User: The target is an HTH arsR-type domain-containing protein.

Target sequence: MNEKERALIEAKANVLKALGHPTRLWMAEKLGGGEKCVCELAEDIDADFSTISKHLTILKQAGVVIDEKRGKQVFYRLKVPCILNFMPCIEAVLQATAQTHIKLLK

Starting minibinder sequence: SKERERKIAEVLAKMEPLMEKIVENWDEDEDDDEDDDNDDELLEDAVEGAFYAFWHKNIDDDDEELIEEAFREFLRLVRRKRALRRARQ

A model of the two together, with the target as the first chain:
Amino acid sequence: MNEKERALIEAKANVLKALGHPTRLWMAEKLGGGEKCVCELAEDIDADFSTISKHLTILKQAGVVIDEKRGKQVFYRLKVPCILNFMPCIEAVLQATAQTHIKLLK
Amino acid sequence: SKERERKIAEVLAKMEPLMEKIVENWDEDEDDDEDDDNDDELLEDAVEGAFYAFWHKNIDDDDEELIEEAFREFLRLVRRKRALRRARQ
């Protein structure tokens, strides 16, 4: 693998690592429904502002979200709206796993 | 001015619990692989998000210059408290 190919795969992995946390994935899914401020996300997830803001910073660093300051509030949205389109494939994996377990229980 | 300095000090006193949470949460484990090159910029972003949410919910003053001055001092204090905490460890 040449340097360019390695750098690209590492960049892709970094995006997936940012989404690979339950709270961050949940926040990304909430933002799939439209932009939200830190206050709204804190209510949606039932977590304090410092926790929400930390996770948003991680998502922002990875390029998953962008922010915009509007007066006294900071709003976040998905940078690329289609980023979660792979989730149906993940769900298919989970369904296949569940079927295997059902067969073993019989 | 002295009145403005007193107002900033009053607001920062109200925000002390938020400052403690930020410092506690930031050095908490999770992203163990983080390089330090951007740590200070990432911290500033996280502090800003929490600061503005707290301001909006609990202070709700529209004075943009007051907000900016309070944010800069808040960030400075967060960095100082974090540095002191790390020096003790």
């Amino acid at each position: 693998m040449n340097e360019k190919e390695r750098a690209l795969i590492e960049a892709k992995a970094n995006v997936l690592k940012a989404l690979g946390h339950p709270t961050r994935l949940w926040m990304a899914e909430k933002l799939g429904g439209g932009e939200k401020c830190v206050c709204e996300l804190a209510e949606d997830i039932d977590a304090d502002f410092s926790t929400i803001s930390k996770h948003l910073t991680i998502l922002k660093q990875a390029g998953v979200v962008i922010d915009e300051k509007r007066g006294k509030q900071v709003f976040y949205r998905l940078k690329v709206p289609c980023i979660l389109n792979f989730m149906p494939c993940i769900e298919a994996v989970l369904q296949a796993t569940a079927q295997t377990h059902i067969k073993l229980l019989k | 001015s002295k009145e403005r300095e007193r107002k900033i000090a009053e607001v920062l006193a109200k925000m002390e619990p938020l400052m403690e949470k930020i410092v506690e949460n930031w050095d908490e484990d999770e992203d163990d692989d983080e390089d330090d090159d951007n740590d200070d910029e990432l911290l500033e972003d996280a502090v800003e998000g929490a600061f503005y949410a707290f301001w909006h919910k609990n202070i709700d003053d529209d004075d943009e210059e007051l907000i900016e001055e309070a944010f800069r001092e808040f960030l400075r204090l967060v960095r100082r408290k974090r540095a002191l905490r790390r020096a003790r460890q």

Reply: All structures and binding outcomes here are computed, not measured.

User: What happens if the binder takes K to R at position 21 and A to I at position 46?

Reply: The predicted effect is positive, and this design becomes the running best. In helix 1, K21 only grazes the target, whereas R21 forms a salt bridge with target D48 and hydrogen bonds with target S50 and T51. In helix 2, I46 keeps a backbone hydrogen bond to target S53 and trades another, to T57, for packing against target K54 and T57. Binder W26 loses contact with target K54. Charge pairing, fuller packing or both could explain the gain.

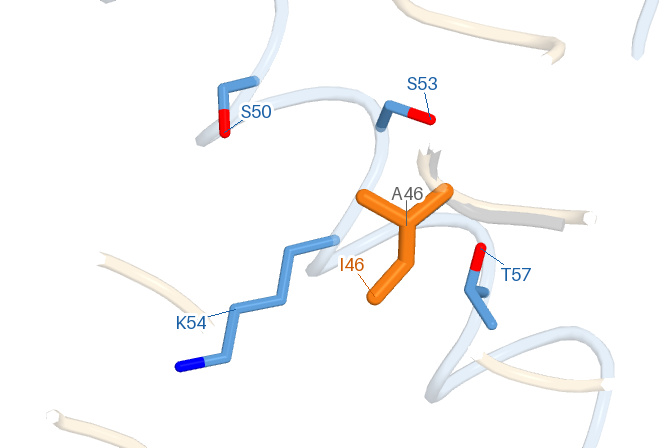
A to I at position 46, with the old side chain gray, the new one orange, and target S50, S53, K54 and T57 blue. Each close-up shows one of several predicted models, with close polar atoms joined by dashes; the discussion ignores those that don't recur across predictions.

User: What about N to H at position 25, I to H at position 46 and H to Q at position 56?

Reply: The predicted effect is neutral, so the running best stands. H25 in helix 1 still hydrogen bonds to target S50, H46 adds bonds to that serine, and Q56 in helix 2 preserves the contacts with target C39 and Q73. Binder I22 loses its backbone bond to target S50, perhaps offsetting the additions.

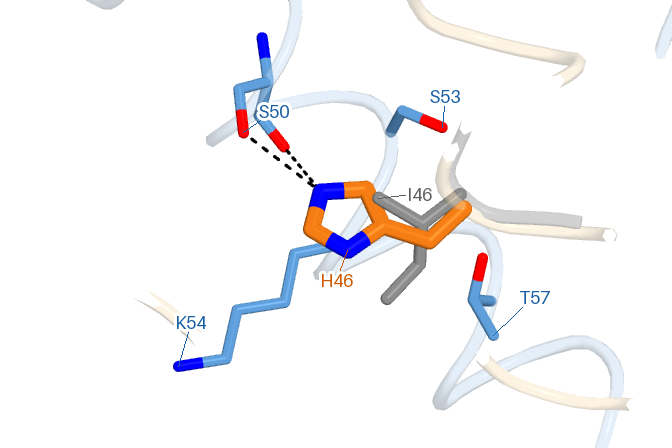
I to H at position 46, beside target S50, S53, K54 and T57.

User: And E to D at position 48, A to Q at position 53 and F to I at position 54?

Reply: These helix 2 substitutions have a strongly negative predicted effect and are dropped. In the running best, E48 touches target V74, A53 sits against target V38 and F49, and F54 also meets F49. The variant cannot be placed reliably, but a larger, polar glutamine may suit that hydrophobic patch poorly.

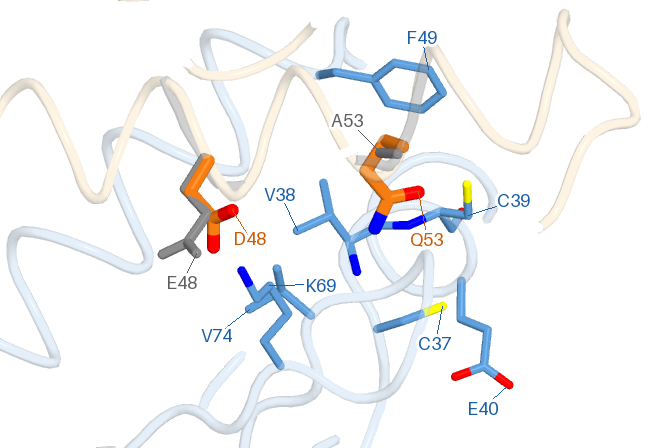
A to Q at position 53 and E to D at position 48, overlaid on the earlier design's pose near target V38, F49, K69 and V74.

User: How about L to R at position 18, D to T at position 45 and E to Q at position 48?

Reply: The predicted effect is strongly negative, and none is kept. L18 in helix 1 only brushes target F49 and S50, while D45 in helix 2 forms a salt bridge with target K60 that threonine cannot make. With no dependable model of the new complex, the cause stays uncertain.

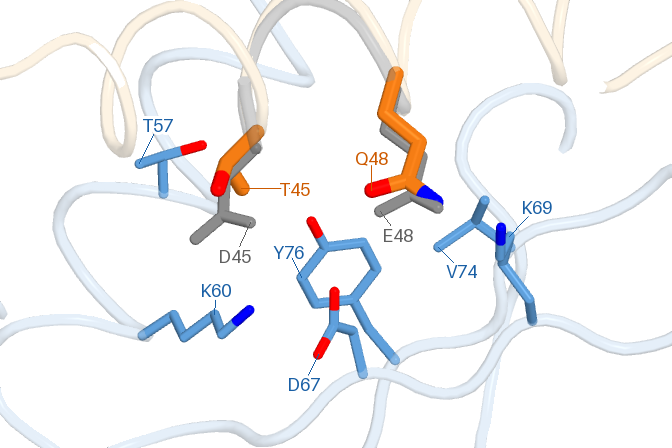
D to T at position 45 and E to Q at position 48, near target T57, K60, D67 and V74.

User: What comes of H to E at position 56 and E to D at position 68?

Reply: The prediction is essentially unchanged, and the running best stays. Like histidine, E56 touches target C39 and hydrogen bonds to target Q73. In helix 3, the shorter D68 gives up the salt bridge to target K69, and binder I67 leaves target K72, without evident net cost.

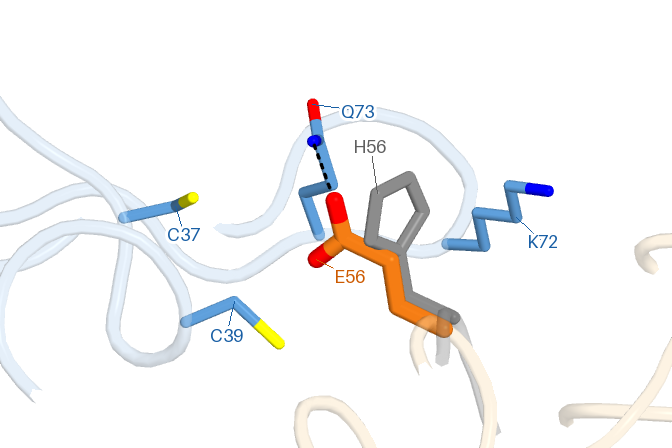
H to E at position 56, beside target C39, K72 and Q73.

User: Suppose the substitutions are D to I at position 31, I to D at position 46 and E to Y at position 48?

Reply: The predicted effect is strongly negative, so they are discarded. D31 in helix 1 has no stable target contact, I46 lies against target K54 and T57, and E48 meets target V74. Burying a charge at position 46 could be costly, though no trustworthy pose emerges to show this.

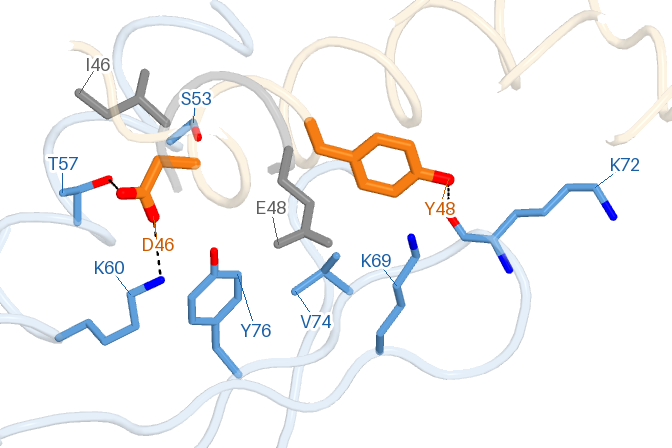
I to D at position 46 and E to Y at position 48, near target S53, T57, K69 and V74.

User: What about D to I at position 29, L to M at position 42 and H to E at position 56?

Reply: Here the predicted effect is positive, and all three enter the running best. In helix 1, I29 replaces a salt bridge to target K54 with packing, plausibly along the lysine's hydrocarbon stem. In helix 2, L42 touches target Q61, while the flexible M42 reaches target T57 and I58. Binder N38 gains a hydrogen bond to target Q61. E56 retains histidine's contacts, so the new packing seems the likelier contributor.

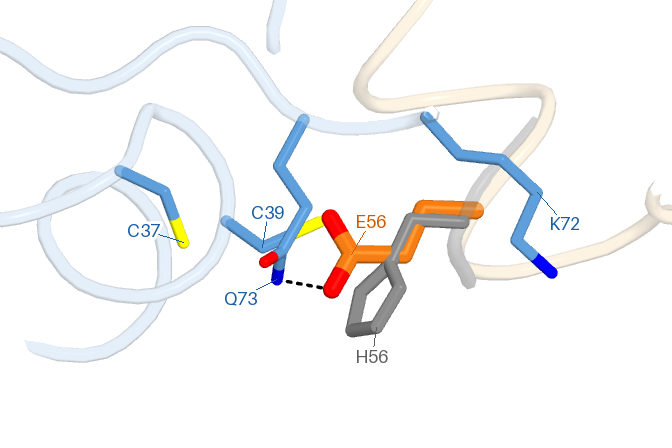
H to E at position 56, with target C37, C39, K72 and Q73.

User: And E to T at position 48 with R to E at position 72?

Reply: The predicted effect is neutral, and neither is adopted. T48 removes a negative charge near target D67 but scarcely reaches target V74. Binder position 72, in helix 3, makes no lasting contact with either side chain.

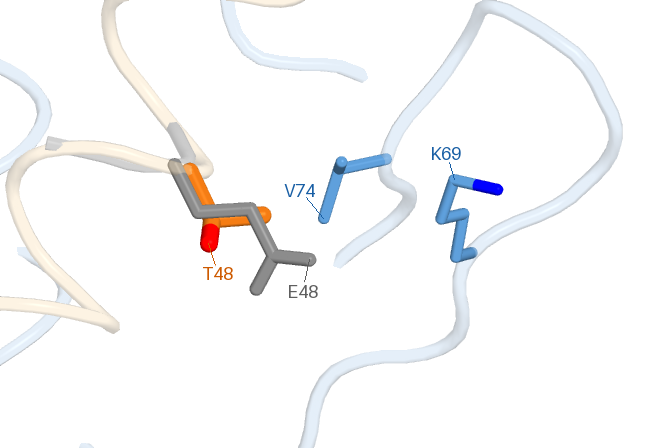
E to T at position 48, beside target K69 and V74.

User: How do I to V at position 29, N to E at position 38 and Y to F at position 52 fare?

Reply: Their predicted effect is negative, so the running best holds. V29 still meets target K54. In helix 2, E38 loses the hydrogen bond to target Q61, while F52 keeps the ring's packing against target K69, K72 and V74 but lacks the hydroxyl that bonds to K69. Either lost bond might contribute.

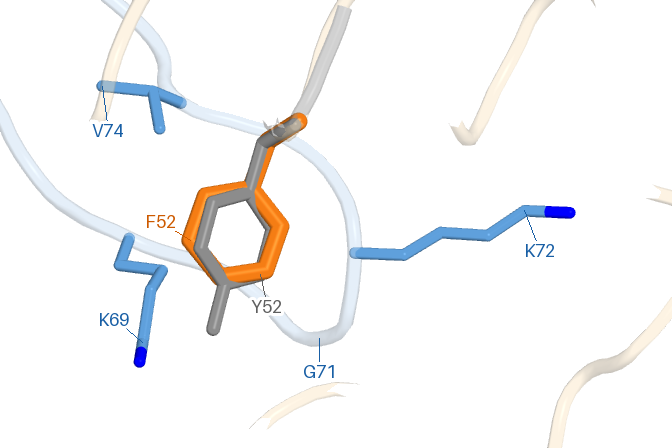
Y to F at position 52, among target K69, K72 and V74.

User: What about N to Q at position 38, I to E at position 46 and D to G at position 62?

Reply: The predicted effect is strongly negative, and the design is set aside. The old residues contact target Q61, the S53 to T57 stretch and K72, respectively; the new ones cannot be located with confidence. An acid at position 46 is again suspect, although glycine could also loosen the binder's loop.

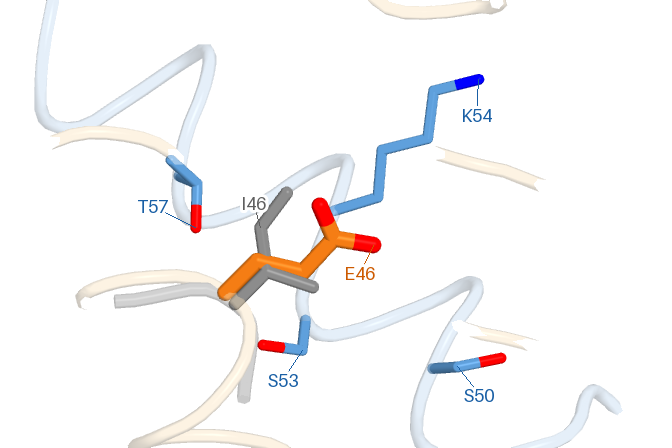
I to E at position 46, near target S50, S53, K54 and T57.

User: And E to R at position 28 with E to I at position 68?

Reply: This pair has a strongly negative predicted effect and is not retained. E28 in helix 1 skims target K54, and E68 forms a salt bridge with target K69; neither replacement holds a contact. Binder N25 and N38 also lose their hydrogen bonds to target K54 and Q61. Removing acids and adding arginine probably suits this lysine-rich surface poorly.

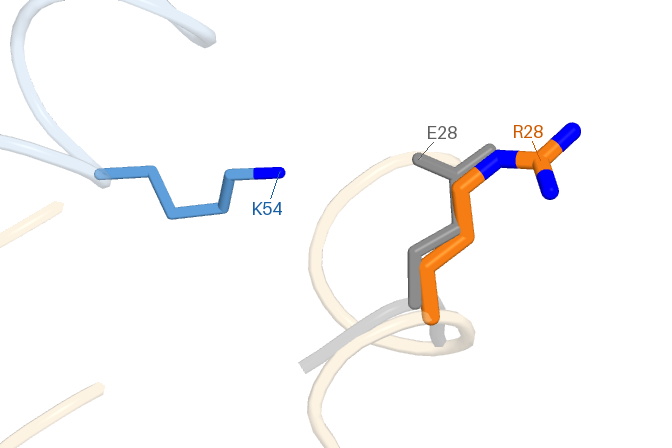
E to R at position 28, with target K54.

User: What follows from I to L at position 22, D to M at position 45 and A to N at position 50?

Reply: The predicted effect is strongly negative, leaving the running best in place. Beforehand, I22 in helix 1 makes a backbone hydrogen bond with target S50, D45 pairs with target K60, and A50 in helix 2 rests on target F49. No reliable arrangement is found afterward, so lost charge pairing and crowding at F49 are only possibilities.

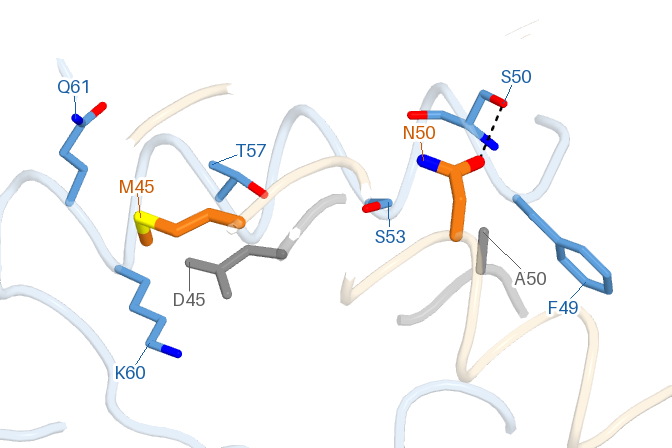
D to M at position 45 and A to N at position 50, near target F49, S53, T57 and K60.

User: How about I to V at position 22, I to V at position 29 and I to A at position 67?

Reply: The predicted effect is neutral, and none carries forward. The smaller valines only graze target S50 and K54, while A67 in helix 3 still touches target K72. Binder W55 and E64 gain contacts with that lysine, which may compensate.

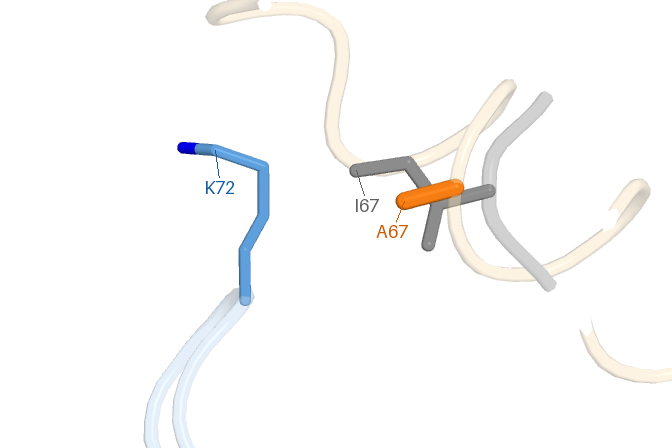
I to A at position 67, beside target K72.

User: And E to D at position 56 with K to E at position 57?

Reply: The prediction hardly moves, so the running best remains. D56 keeps the hydrogen bond to target Q73 and exchanges contact with target C39 for a salt bridge to target K72. Binder position 57, in helix 2, leans on target F49 with either charge, suggesting that its carbon chain supplies the contact.

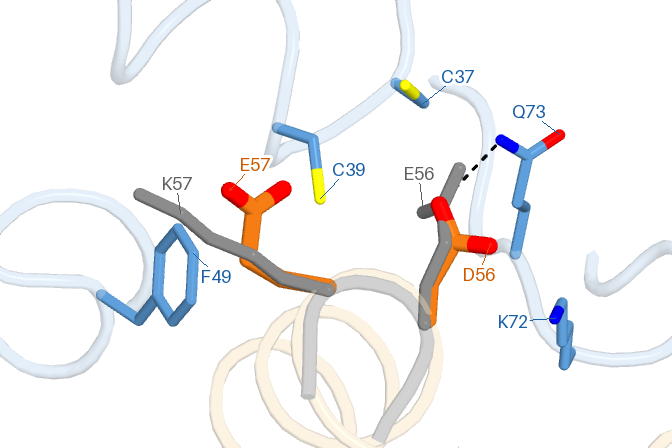
E to D at position 56 and K to E at position 57, near target C39, F49, K72 and Q73.

User: What about A to L at position 50, E to L at position 56 and D to P at position 62?

Reply: The predicted effect is strongly negative, and all are dropped. The original residues touch target F49, Q73 and K72, respectively, but the variant's placement is unresolved. L50 may be too bulky, L56 has no side-chain hydrogen bonding, and proline may distort the loop.

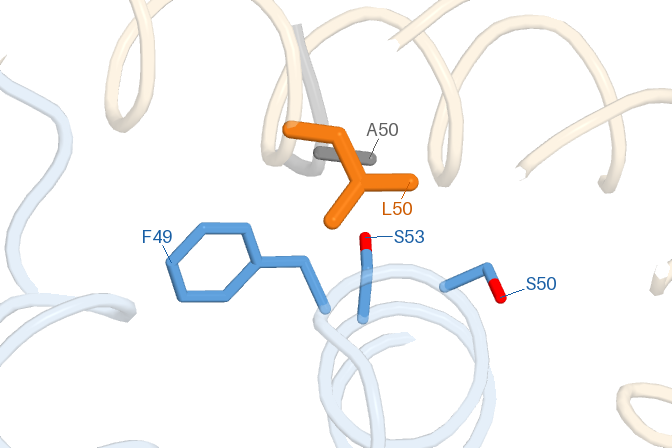
A to L at position 50, beside target F49, S50 and S53.

User: What do D to L at position 45, I to L at position 46 and F to L at position 54 do?

Reply: Their predicted effect is strongly negative, so they are not kept. L45 touches target K60 without the salt bridge, L46 shifts its packing from target K54 and T57 to S53 and K54, and L54 still meets target F49. Binder Y52 loses its hydrogen bond to target K69. Much packing survives, so the missing charge or aromatic ring may matter.

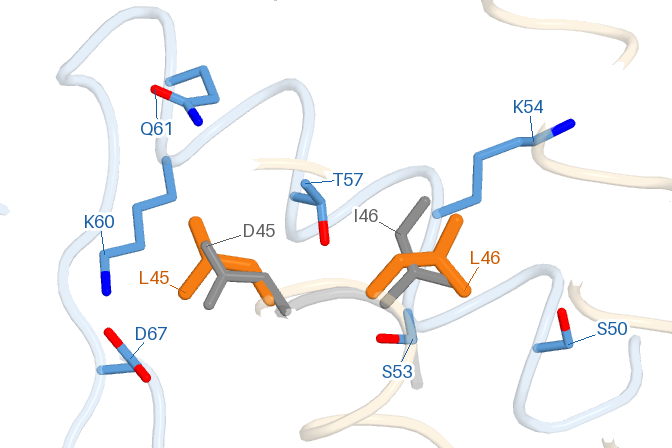
I to L at position 46 and D to L at position 45, near target S53, K54, T57 and K60.

User: And N to Q at position 38, G to N at position 49 and E to L at position 56?

Reply: The predicted effect is strongly negative, and the running best stands. In helix 2, G49 only brushes target V38 and S53, whereas N49 presses against both and hydrogen bonds to target Y76. However, Q38 and L56 lose the hydrogen bonds to target Q61 and Q73, and binder E68 loses its salt bridge to target K69. Those losses, or crowding at position 49, may outweigh the additions.

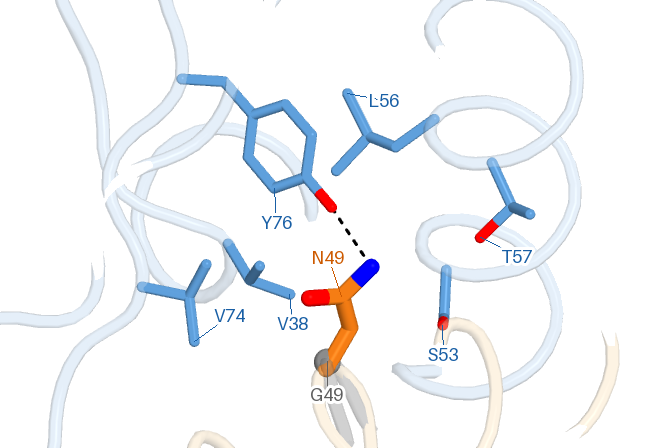
G to N at position 49, among target V38, S53 and Y76.

User: How about E to Q at position 48, K to Q at position 57 and E to D at position 68?

Reply: The predicted effect is positive, making this the running best. Q48 removes a like charge near target D67 and settles against target V74. Q57 still touches target F49, and D68 keeps the salt bridge to target K69. Binder E64 gains contact with target G71, while binder Y52 loses its bond to target K69. Reduced repulsion together with packing may help, though no substitution is isolated, and Q48 also appears in a strongly negative design with different partners.

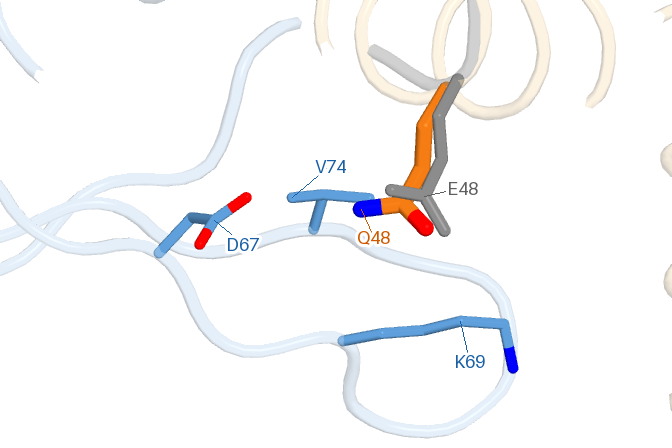
E to Q at position 48, beside target D67, K69 and V74.

User: Which design is best overall, and what does this target want?

Reply: That last design is best, with a strongly positive predicted effect relative to the start. It carries R21, I29, M42, I46, Q48, E56, Q57 and D68.

Final sequence: SKERERKIAEVLAKMEPLMERIVENWDEIEDDDEDDDNDDEMLEDIVQGAFYAFWEQNIDDDDEELIDEAFREFLRLVRRKRALRRARQ

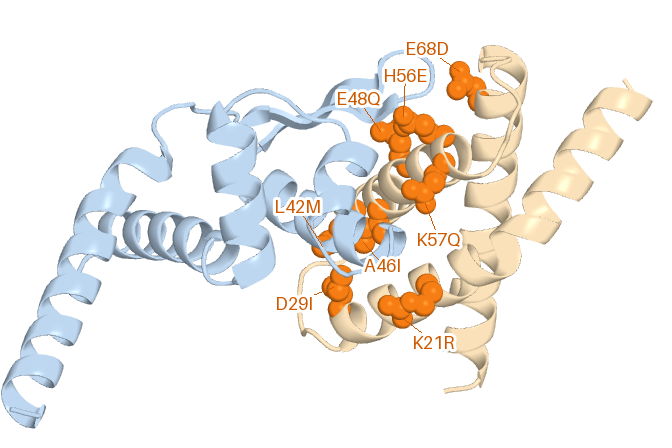
The final complex, with the target pale blue, the binder pale orange and side chains that differ from the start as orange spheres.

Because substitutions come in groups, preferences at single positions are inferences. The predictions favor arginine at binder position 21 for target D48, a hydrogen-bonding residue at 25 for target S50, and hydrophobic side chains at 29, 42 and 46 along the target helix bearing K54 and T57. They favor keeping the binder's small A50 and A53 and aromatic F54 around target F49, and its Y52 ring against target K69, K72 and V74.

They also favor acids at binder positions 45, 62 and 68, facing target K60, K72 and K69, but neutral glutamine at 48, near target D67. Position 56 accepts several polar side chains that hydrogen bond to target Q73. The predictions argue against acids at 46, larger residues at 49, 50 or 53, leucine at 56, and removing the acids that face the target's K60, K69 and K72.